User: The target is fluorescence recovery protein from Mesorhizobium: MNDSSWSASEKKLARHAFDKALEAALAKTMAEFKSKASAVTVPSQMWELEAYLREQRRDIDRTFDYRYSQLLYVFTHLIRAGCLDEKLLAGLSQDKRDVIRRDLAFAAGRPASG

The starting antibody Fv is: VH: EVQLVQSGAEVKKPGASVKVSCKASGYDFLVNQMHWVRQAPGQGLEWIGYIEPPFEETTYRRKFQGRVTMTADTSTSTVYMELSSLRSEDTAVYYCARQPMTSLELDYWGQGTLVTVSS VL: DVQVTQSPSSLSASVGDRVTITCRSSQSLLYEDGIILLSWYLHKPGKAPQLLIYEASNRASGVPDRFSGSGSGTDFTLTISSLQPEDFATYYCQQASNSQLTFGQGTKVEIK

Backbone model:
Amino acid sequence: MNDSSWSASEKKLARHAFDKALEAALAKTMAEFKSKASAVTVPSQMWELEAYLREQRRDIDRTFDYRYSQLLYVFTHLIRAGCLDEKLLAGLSQDKRDVIRRDLAFAAGRPASG
Amino acid sequence: EVQLVQSGAEVKKPGASVKVSCKASGYDFLVNQMHWVRQAPGQGLEWIGYIEPPFEETTYRRKFQGRVTMTADTSTSTVYMELSSLRSEDTAVYYCARQPMTSLELDYWGQGTLVTVSS
Amino acid sequence: DVQVTQSPSSLSASVGDRVTITCRSSQSLLYEDGIILLSWYLHKPGKAPQLLIYEASNRASGVPDRFSGSGSGTDFTLTISSLQPEDFATYYCQQASNSQLTFGQGTKVEIK
Repeated sequence: MNDSSWSASEKKLARHAFDKALEAALAKTMAEFKSKASAVTVPSQMWELEAYLREQRRDIDRTFDYRYSQLLYVFTHLIRAGCLDEKLLAGLSQDKRDVIRRDLAFAAGRPASG
Repeated sequence: EVQLVQSGAEVKKPGASVKVSCKASGYDFLVNQMHWVRQAPGQGLEWIGYIEPPFEETTYRRKFQGRVTMTADTSTSTVYMELSSLRSEDTAVYYCARQPMTSLELDYWGQGTLVTVSS
Repeated sequence: DVQVTQSPSSLSASVGDRVTITCRSSQSLLYEDGIILLSWYLHKPGKAPQLLIYEASNRASGVPDRFSGSGSGTDFTLTISSLQPEDFATYYCQQASNSQLTFGQGTKVEIK
């Protein structure tokens, strides 16, 4: 979906959701970094930690791509990763929400009562 | 119009690897997933896994975990599937298939690539 | 881990016959908001598979109206109301859940 398929209110909501997801992703990486750092007992583990951070930075840069043609796919990926609450996207149009919901249904297991 | 064009047939010996390509055109490569499905002679369709090109994230069927690698080249809109440690039971036609962002079915398929593993 | 099993494995039929193929899932494929992730495909030797039905009951673009799908939960049916010569093929159901796809074993429809 290109820029013209997003309303002004949707663009504002999307920016907010994107920024909140980035904040959550960075908090997650920082928590894991602290845990790994406290578990280091030999010098080679420092270089493993450096490699971990480099990969995390690369993953974040690749994932957080703010182009409207990409944005629904970015959001569905972030929800699956636990970095974005779907409720932040409740103001999107029905067709956009349906795309997100179908993707989440694919990722989810069967309903609990099944 | 959507097209998925796969690389040509391969003949391999047991223990070798094969890398099959799938070049996409006619749609936005970065907002669709690419799946791989194979069919061995006399057998049904078997799902192998998929890749999300913008994220380079992959999900593989457990049976192939450790032997399959999928990659994407966004500059050429091409997905690759590499299967290593080939055995005779890996002889099959390998298909790439698109899953569009708007739905979850495999709506367009490549023409298939025959991979033959023989001594 | 979700399995789908088709019945029958093969059948013989004549042009004009009504054909029914069933697909049973080991777990419910019904997700919240009524989403059902089950599809049907047609496959002829030497050709790529062709999507027929998605989300249990929706015909894909260009698929004739003699093809219909039904079912929810664990039991699904593909019906061909009046078999045509081009319909002799193998049919597969396919589930999607837990980031996995699983195909049924196939149902071969042969000319009698």

Where does it sit?

Advisor: It covers a mostly helical surface, with the heavy chain around target Tyr73, the light chain along Arg101 to Gly109, and both meeting at Phe106. Antibody residues carry H: or L: and are numbered sequentially along each chain; target residues have no prefix. All structures and outcomes here are computed predictions, not measurements.

User: What does L:Y31G/L:D33E do as a first step?

Advisor: It is predicted to be damaging, so the parent sequence, meaning the best design so far, stays. In CDR-L1, L:Tyr31 rests on Ala105 and L:Asp33 forms a salt bridge with Arg101. The variant cannot be placed reliably. Glycine removes a ring and glutamate lengthens the acidic side chain, and either could be responsible.

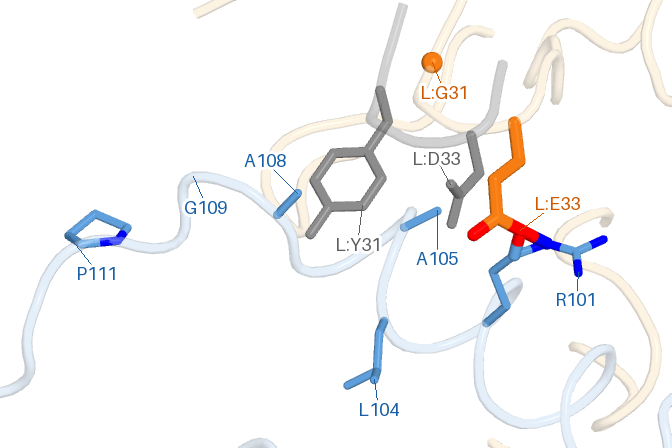
L:Y31G/L:D33E is shown near Arg101 and Ala105, with old side chains gray, new ones orange and target residues blue. In every panel, a dashed line is a polar contact in that particular model; the text goes by what most predictions agree on, which may be fewer bonds.

User: What about H:M101F/L:N98F?

Advisor: This is a better predicted binder and becomes the parent sequence. In CDR-H3, H:Phe101 keeps methionine's contacts with Leu72 and Tyr73 and adds Thr76 and Val99. In CDR-L3, L:Phe98 retains the backbone hydrogen bond to Phe106 and the Gly109 contact while reaching Ala108. Both rings cover more surface, and this step cannot separate their contributions.

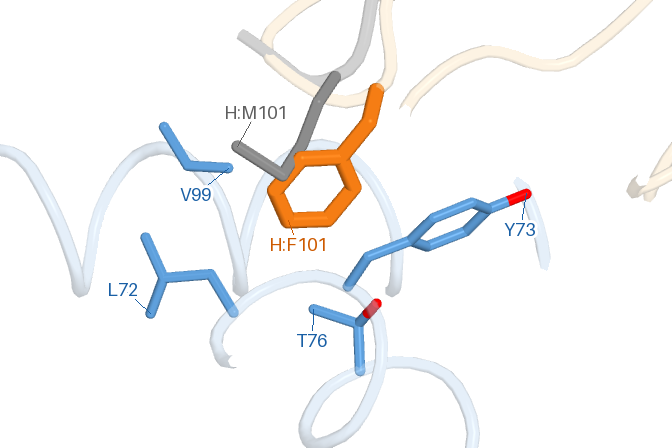
H:M101F is shown with Leu72, Tyr73, Thr76 and Val99.

User: And H:F101I/L:A96V?

Advisor: The pair is computed to be strongly unfavorable and is dropped. No dependable pose emerges. Isoleucine may fill the patch between Leu72 and Val99 less well than a ring, or valine may crowd Phe106 where the small L:Ala96 fits.

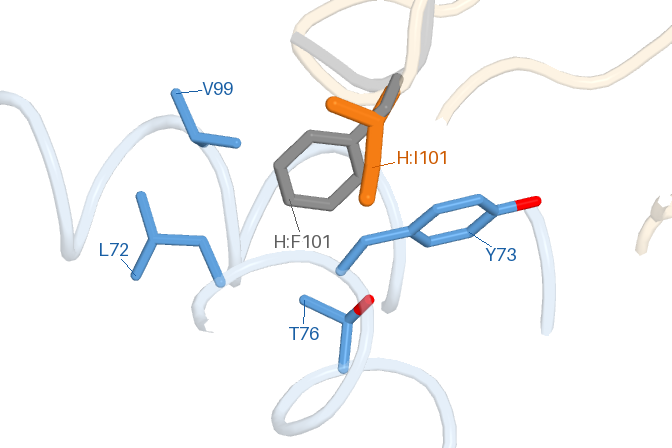
H:F101I is overlaid on the parent pose beside Leu72, Tyr73 and Val99.

User: How does H:P54Y fare?

Advisor: It is predicted to stabilize the complex and is carried forward. This CDR-H2 proline touches only Tyr73. Tyrosine lies against Gln70, Tyr73 and Val74 and hydrogen-bonds to Gln70 and the Arg62 backbone. Its reach and hydroxyl plausibly suit this partly polar surface, outweighing losses nearby such as the hydrogen bond from H:Asp28 to Gln70.

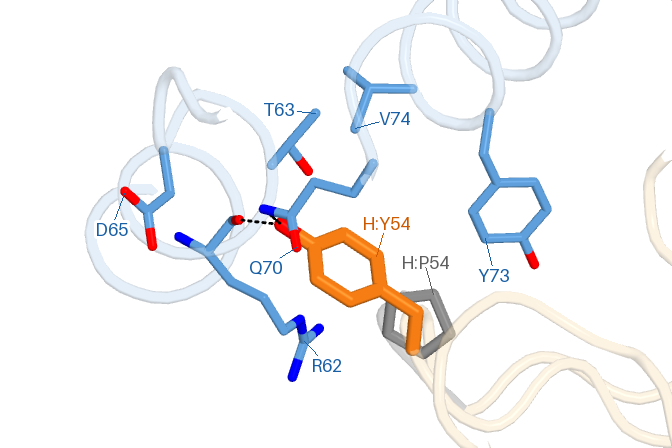
H:P54Y appears with Arg62, Gln70, Tyr73 and Val74.

User: What happens with the reversal L:F98N?

Advisor: It is predicted to be tolerated, with no clear change, so L:Phe98 stays. Asparagine gives up Ala108 but keeps Gly109 and the backbone bond to Phe106. This suggests that H:Phe101 supplies most of the benefit of the earlier pair.

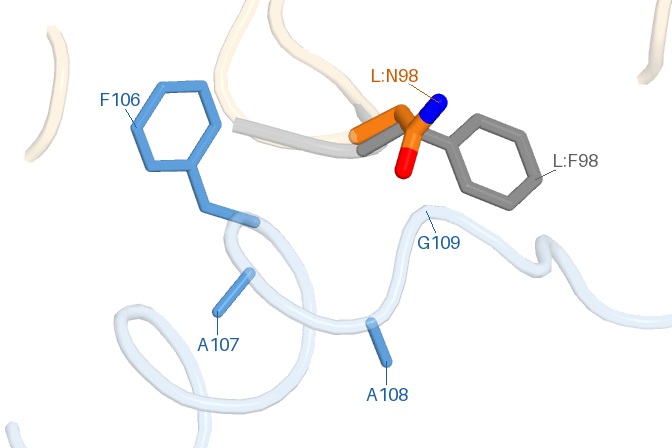
L:F98N is drawn beside Phe106, Ala108 and Gly109.

User: What does L:L30D/L:S97K do?

Advisor: It gives a far poorer predicted binder and is set aside. In the parent sequence, L:Leu30 makes a backbone hydrogen bond with Ala112, and L:Ser97 only grazes Phe106 and Gly109. Two new charges may be hard to accommodate there, but without a trustworthy pose the cause stays open.

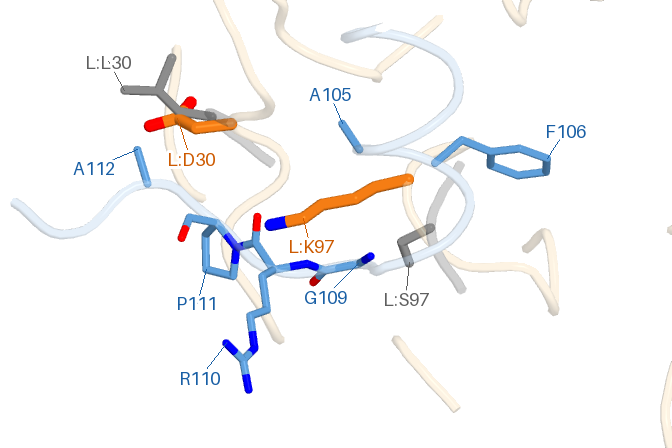
L:L30D/L:S97K is overlaid on the parent pose near Phe106, Gly109 and Ala112.

User: And L:S97V/L:S99G?

Advisor: This step is predicted to destabilize the complex and is not kept. L:Val97 remains marginal to the interface. L:Gly99 preserves the backbone bond to Phe106 but loses serine's packing against it, and the bond from L:Gln27 to the Gly109 backbone disappears. A looser or reshaped CDR-L3 could explain the cost.

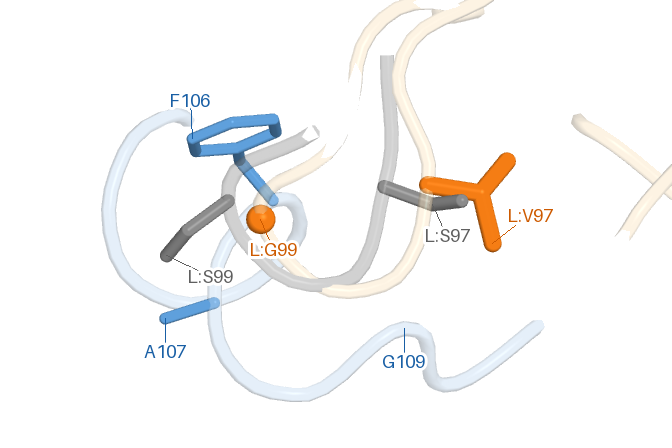
L:S97V/L:S99G is shown with Phe106, Ala107 and Gly109.

User: What about H:F101R?

Advisor: The substitution is predicted to be severely damaging, so phenylalanine stays. Arginine keeps Tyr73 and gains a salt bridge with Asp103, but abandons Leu72, Thr76 and Val99. It also brings positive charge close to Arg80, which switches partners from H:Glu52 to H:Glu57. The new ion pair apparently cannot repay the repulsion and lost nonpolar packing.

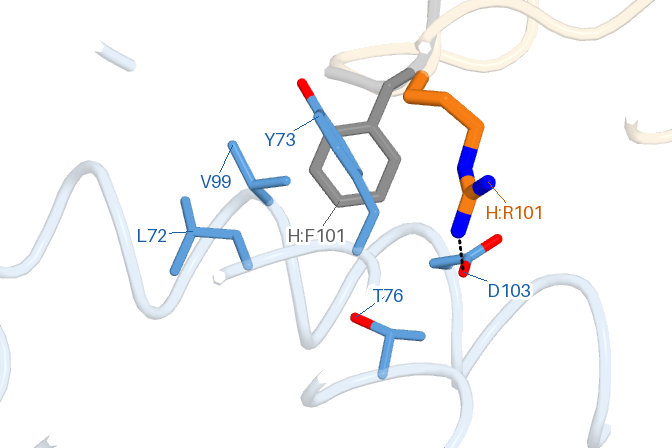
H:F101R appears among Leu72, Tyr73, Val99 and Asp103.

User: How does H:F101V/L:Y31I compare?

Advisor: It is a much poorer predicted binder and is discarded. In the parent sequence, H:Phe101 covers its nonpolar patch while L:Tyr31 spans Ala105, Gly109, Arg110 and Pro111. Shorter, branched side chains may cover neither surface, though the variant has no reliable pose to show which loss matters.

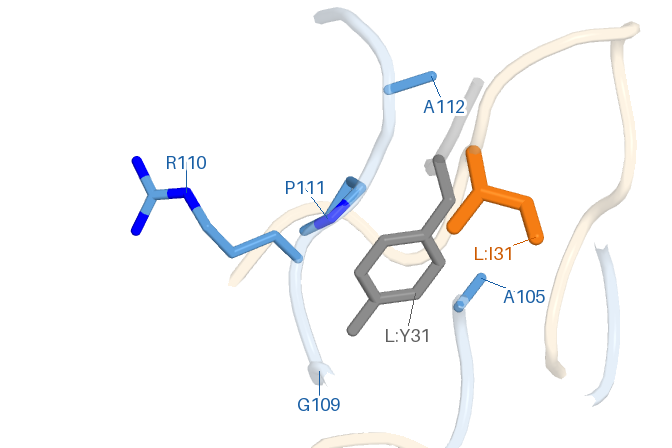
L:Y31I is drawn with Ala105, Gly109, Arg110 and Pro111.

User: And H:F55L?

Advisor: It is computed to be highly unfavorable, leaving the parent sequence unchanged. H:Phe55 in CDR-H2 nestles among Thr63, Tyr73, Val74 and His77, whereas leucine reaches only Arg62 and His77. Its neighbors suffer too: H:Tyr54 loses packing against Gln70 and Val74, and H:Glu56 loses its salt bridge with Arg62. The ring seems to seat this whole stretch of loop.

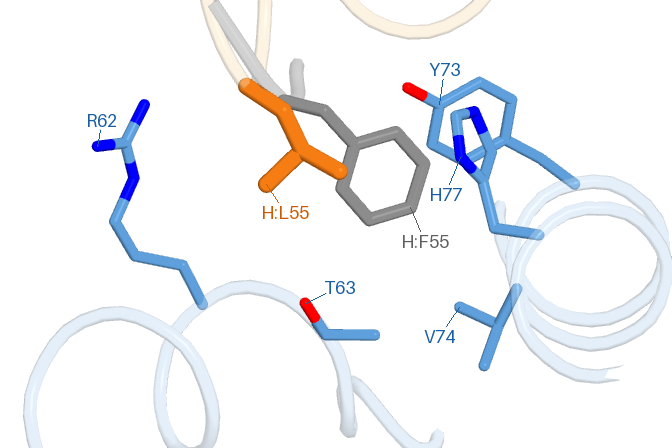
H:F55L is shown with Arg62, Thr63, Tyr73, Val74 and His77.

User: What does L:Y31D/L:I35Y do?

Advisor: The pair is predicted to destabilize the complex greatly and is dropped. It replaces the ring lying along Ala105 and Pro111 with a short acid, and puts a bulkier residue where L:Ile35 meets Arg101 and Arg102. Lost packing and crowding are both plausible, but the variant's placement is too uncertain to tell.

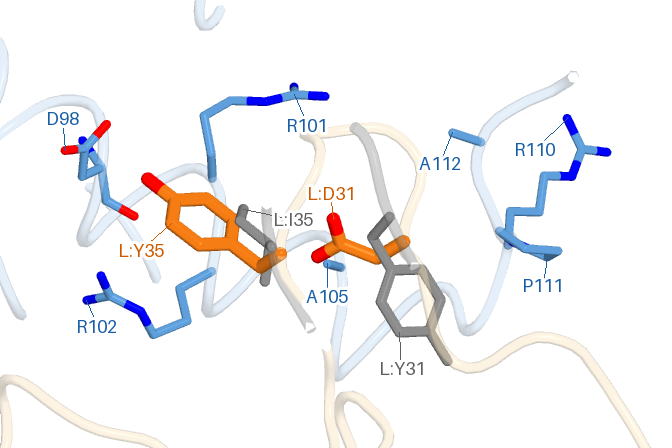
L:Y31D/L:I35Y is overlaid on the parent pose near Arg101, Arg102, Ala105 and Pro111.

User: What about H:T102G?

Advisor: This substitution is predicted to be advantageous and joins the parent sequence. The CDR-H3 threonine touches Val99 and has a backbone hydrogen bond to Arg102, while glycine only brushes them, so the local contacts do not explain the gain. Glycine may let the interface settle differently: H:Gln99 now reaches Phe106, H:Phe101 reaches Asp103 and L:Ile35 reaches Ala105, although L:Leu37 leaves Phe106.

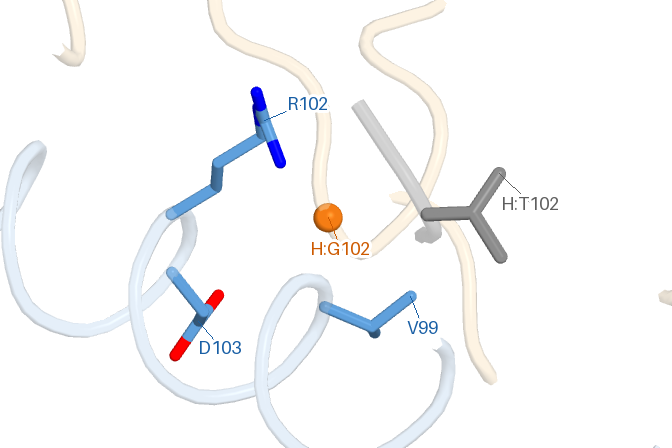
H:T102G appears beside Val99, Arg102 and Asp103.

User: And H:Q33Y/H:Y54L?

Advisor: Together they are computed to be favorable, and both are kept. In CDR-H1, H:Gln33 hardly reaches the target, whereas tyrosine contacts Tyr73, Asp103 and Phe106 and hydrogen-bonds to Asp103. H:Leu54 holds Gln70 and Tyr73 but gives up Arg62 and Val74, and H:Asn32 gains a backbone hydrogen bond to Tyr73. Bridging the target's two aromatic residues may help, but neither substitution is tested alone.

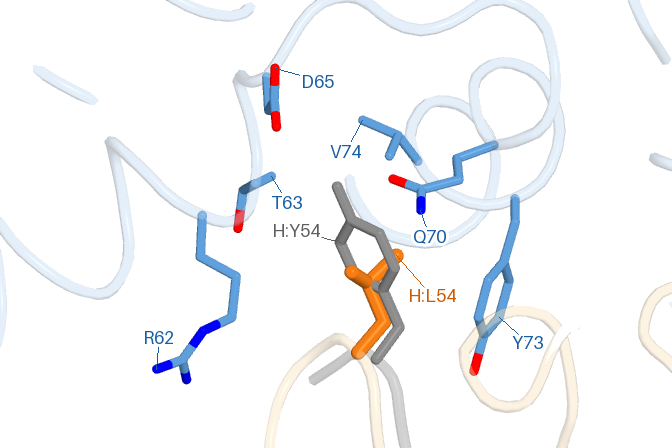
H:Y54L is drawn with Arg62, Gln70, Tyr73 and Val74.

User: How does L:F98Y fare?

Advisor: It is computed to be neutral and is not adopted. Either ring rests on Gly109, and the added hydroxyl finds no partner on the target.

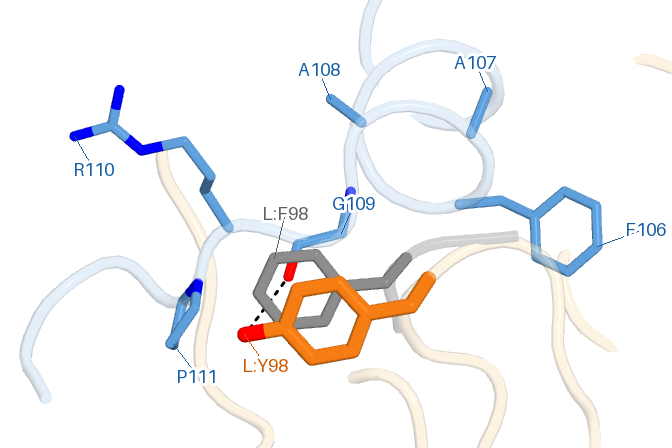
L:F98Y is shown near Ala108, Gly109 and Arg110.

User: What about L:S99M?

Advisor: Methionine is predicted to be tolerated, without a clear gain, so serine stays. The backbone bond to Phe106 persists, and the longer side chain adds packing against Phe106 and Ala107. The cost of ordering a flexible side chain may cancel that benefit.

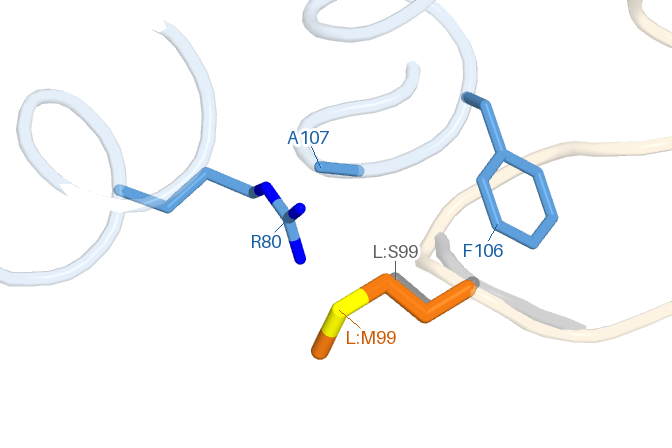
L:S99M appears with Arg80, Phe106 and Ala107.

User: And H:Y50L/H:F101Y?

Advisor: This is about as good a predicted binder as the parent sequence, which is retained. H:Leu50 in CDR-H2 touches Phe106 as tyrosine does. H:Tyr101 keeps the ring's contacts and adds hydrogen bonds to Thr76 and the Leu72 backbone. Those bonds may merely repay burying a hydroxyl, or the two substitutions may offset each other.

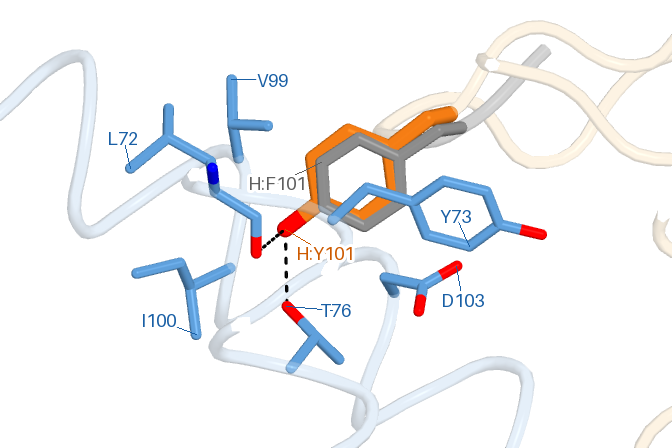
H:F101Y is drawn with Leu72, Tyr73, Thr76, Val99 and Asp103.

User: Which design is best overall?

Advisor: It is the one carrying H:Q33Y/H:P54L/H:M101F/H:T102G/L:N98F, a far better predicted binder than the start, with a confidently modelled interface.

Its sequence is: VH: EVQLVQSGAEVKKPGASVKVSCKASGYDFLVNYMHWVRQAPGQGLEWIGYIEPLFEETTYRRKFQGRVTMTADTSTSTVYMELSSLRSEDTAVYYCARQPFGSLELDYWGQGTLVTVSS VL: DVQVTQSPSSLSASVGDRVTITCRSSQSLLYEDGIILLSWYLHKPGKAPQLLIYEASNRASGVPDRFSGSGSGTDFTLTISSLQPEDFATYYCQQASFSQLTFGQGTKVEIK

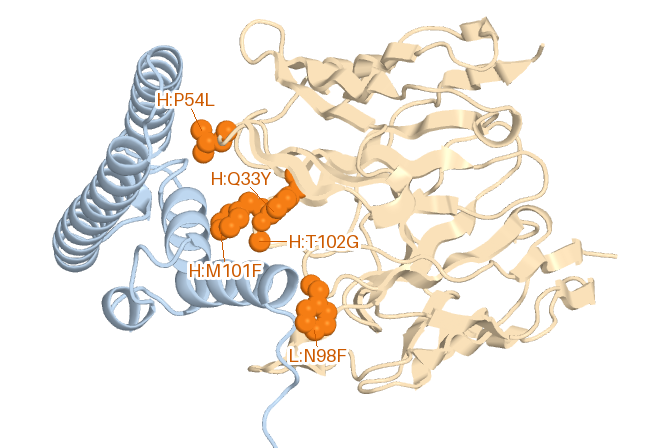
The final complex shows the target in pale blue, the antibody in pale orange and side chains differing from the start as orange spheres.

User: What does this target want from a binder?

Advisor: The predictions favor aromatic rings around Tyr73, most clearly H:Phe55 and H:Phe101. Leucine at the first and arginine at the second are very costly, while H:Tyr101 is tolerated alongside H:Leu50. They also favor glycine at H:102, tyrosine over proline at H:54, and beyond that H:Tyr33 paired with H:Leu54.

Around this core, the best model pairs acids with the target's arginines: H:Glu52 with Arg80, H:Glu56 with Arg62, L:Glu32 and L:Asp33 with Arg101, and L:Glu55 with Arg102. Phe106 is held by both chains, including a backbone bond from L:99, where serine and methionine serve alike. L:98 accepts asparagine, phenylalanine or tyrosine.

With less certainty, because the evidence comes from paired substitutions, the predictions favor keeping the ring of L:Tyr31 and the small L:Ala96, and avoiding branched side chains at H:101 or new charges at L:30 and L:97.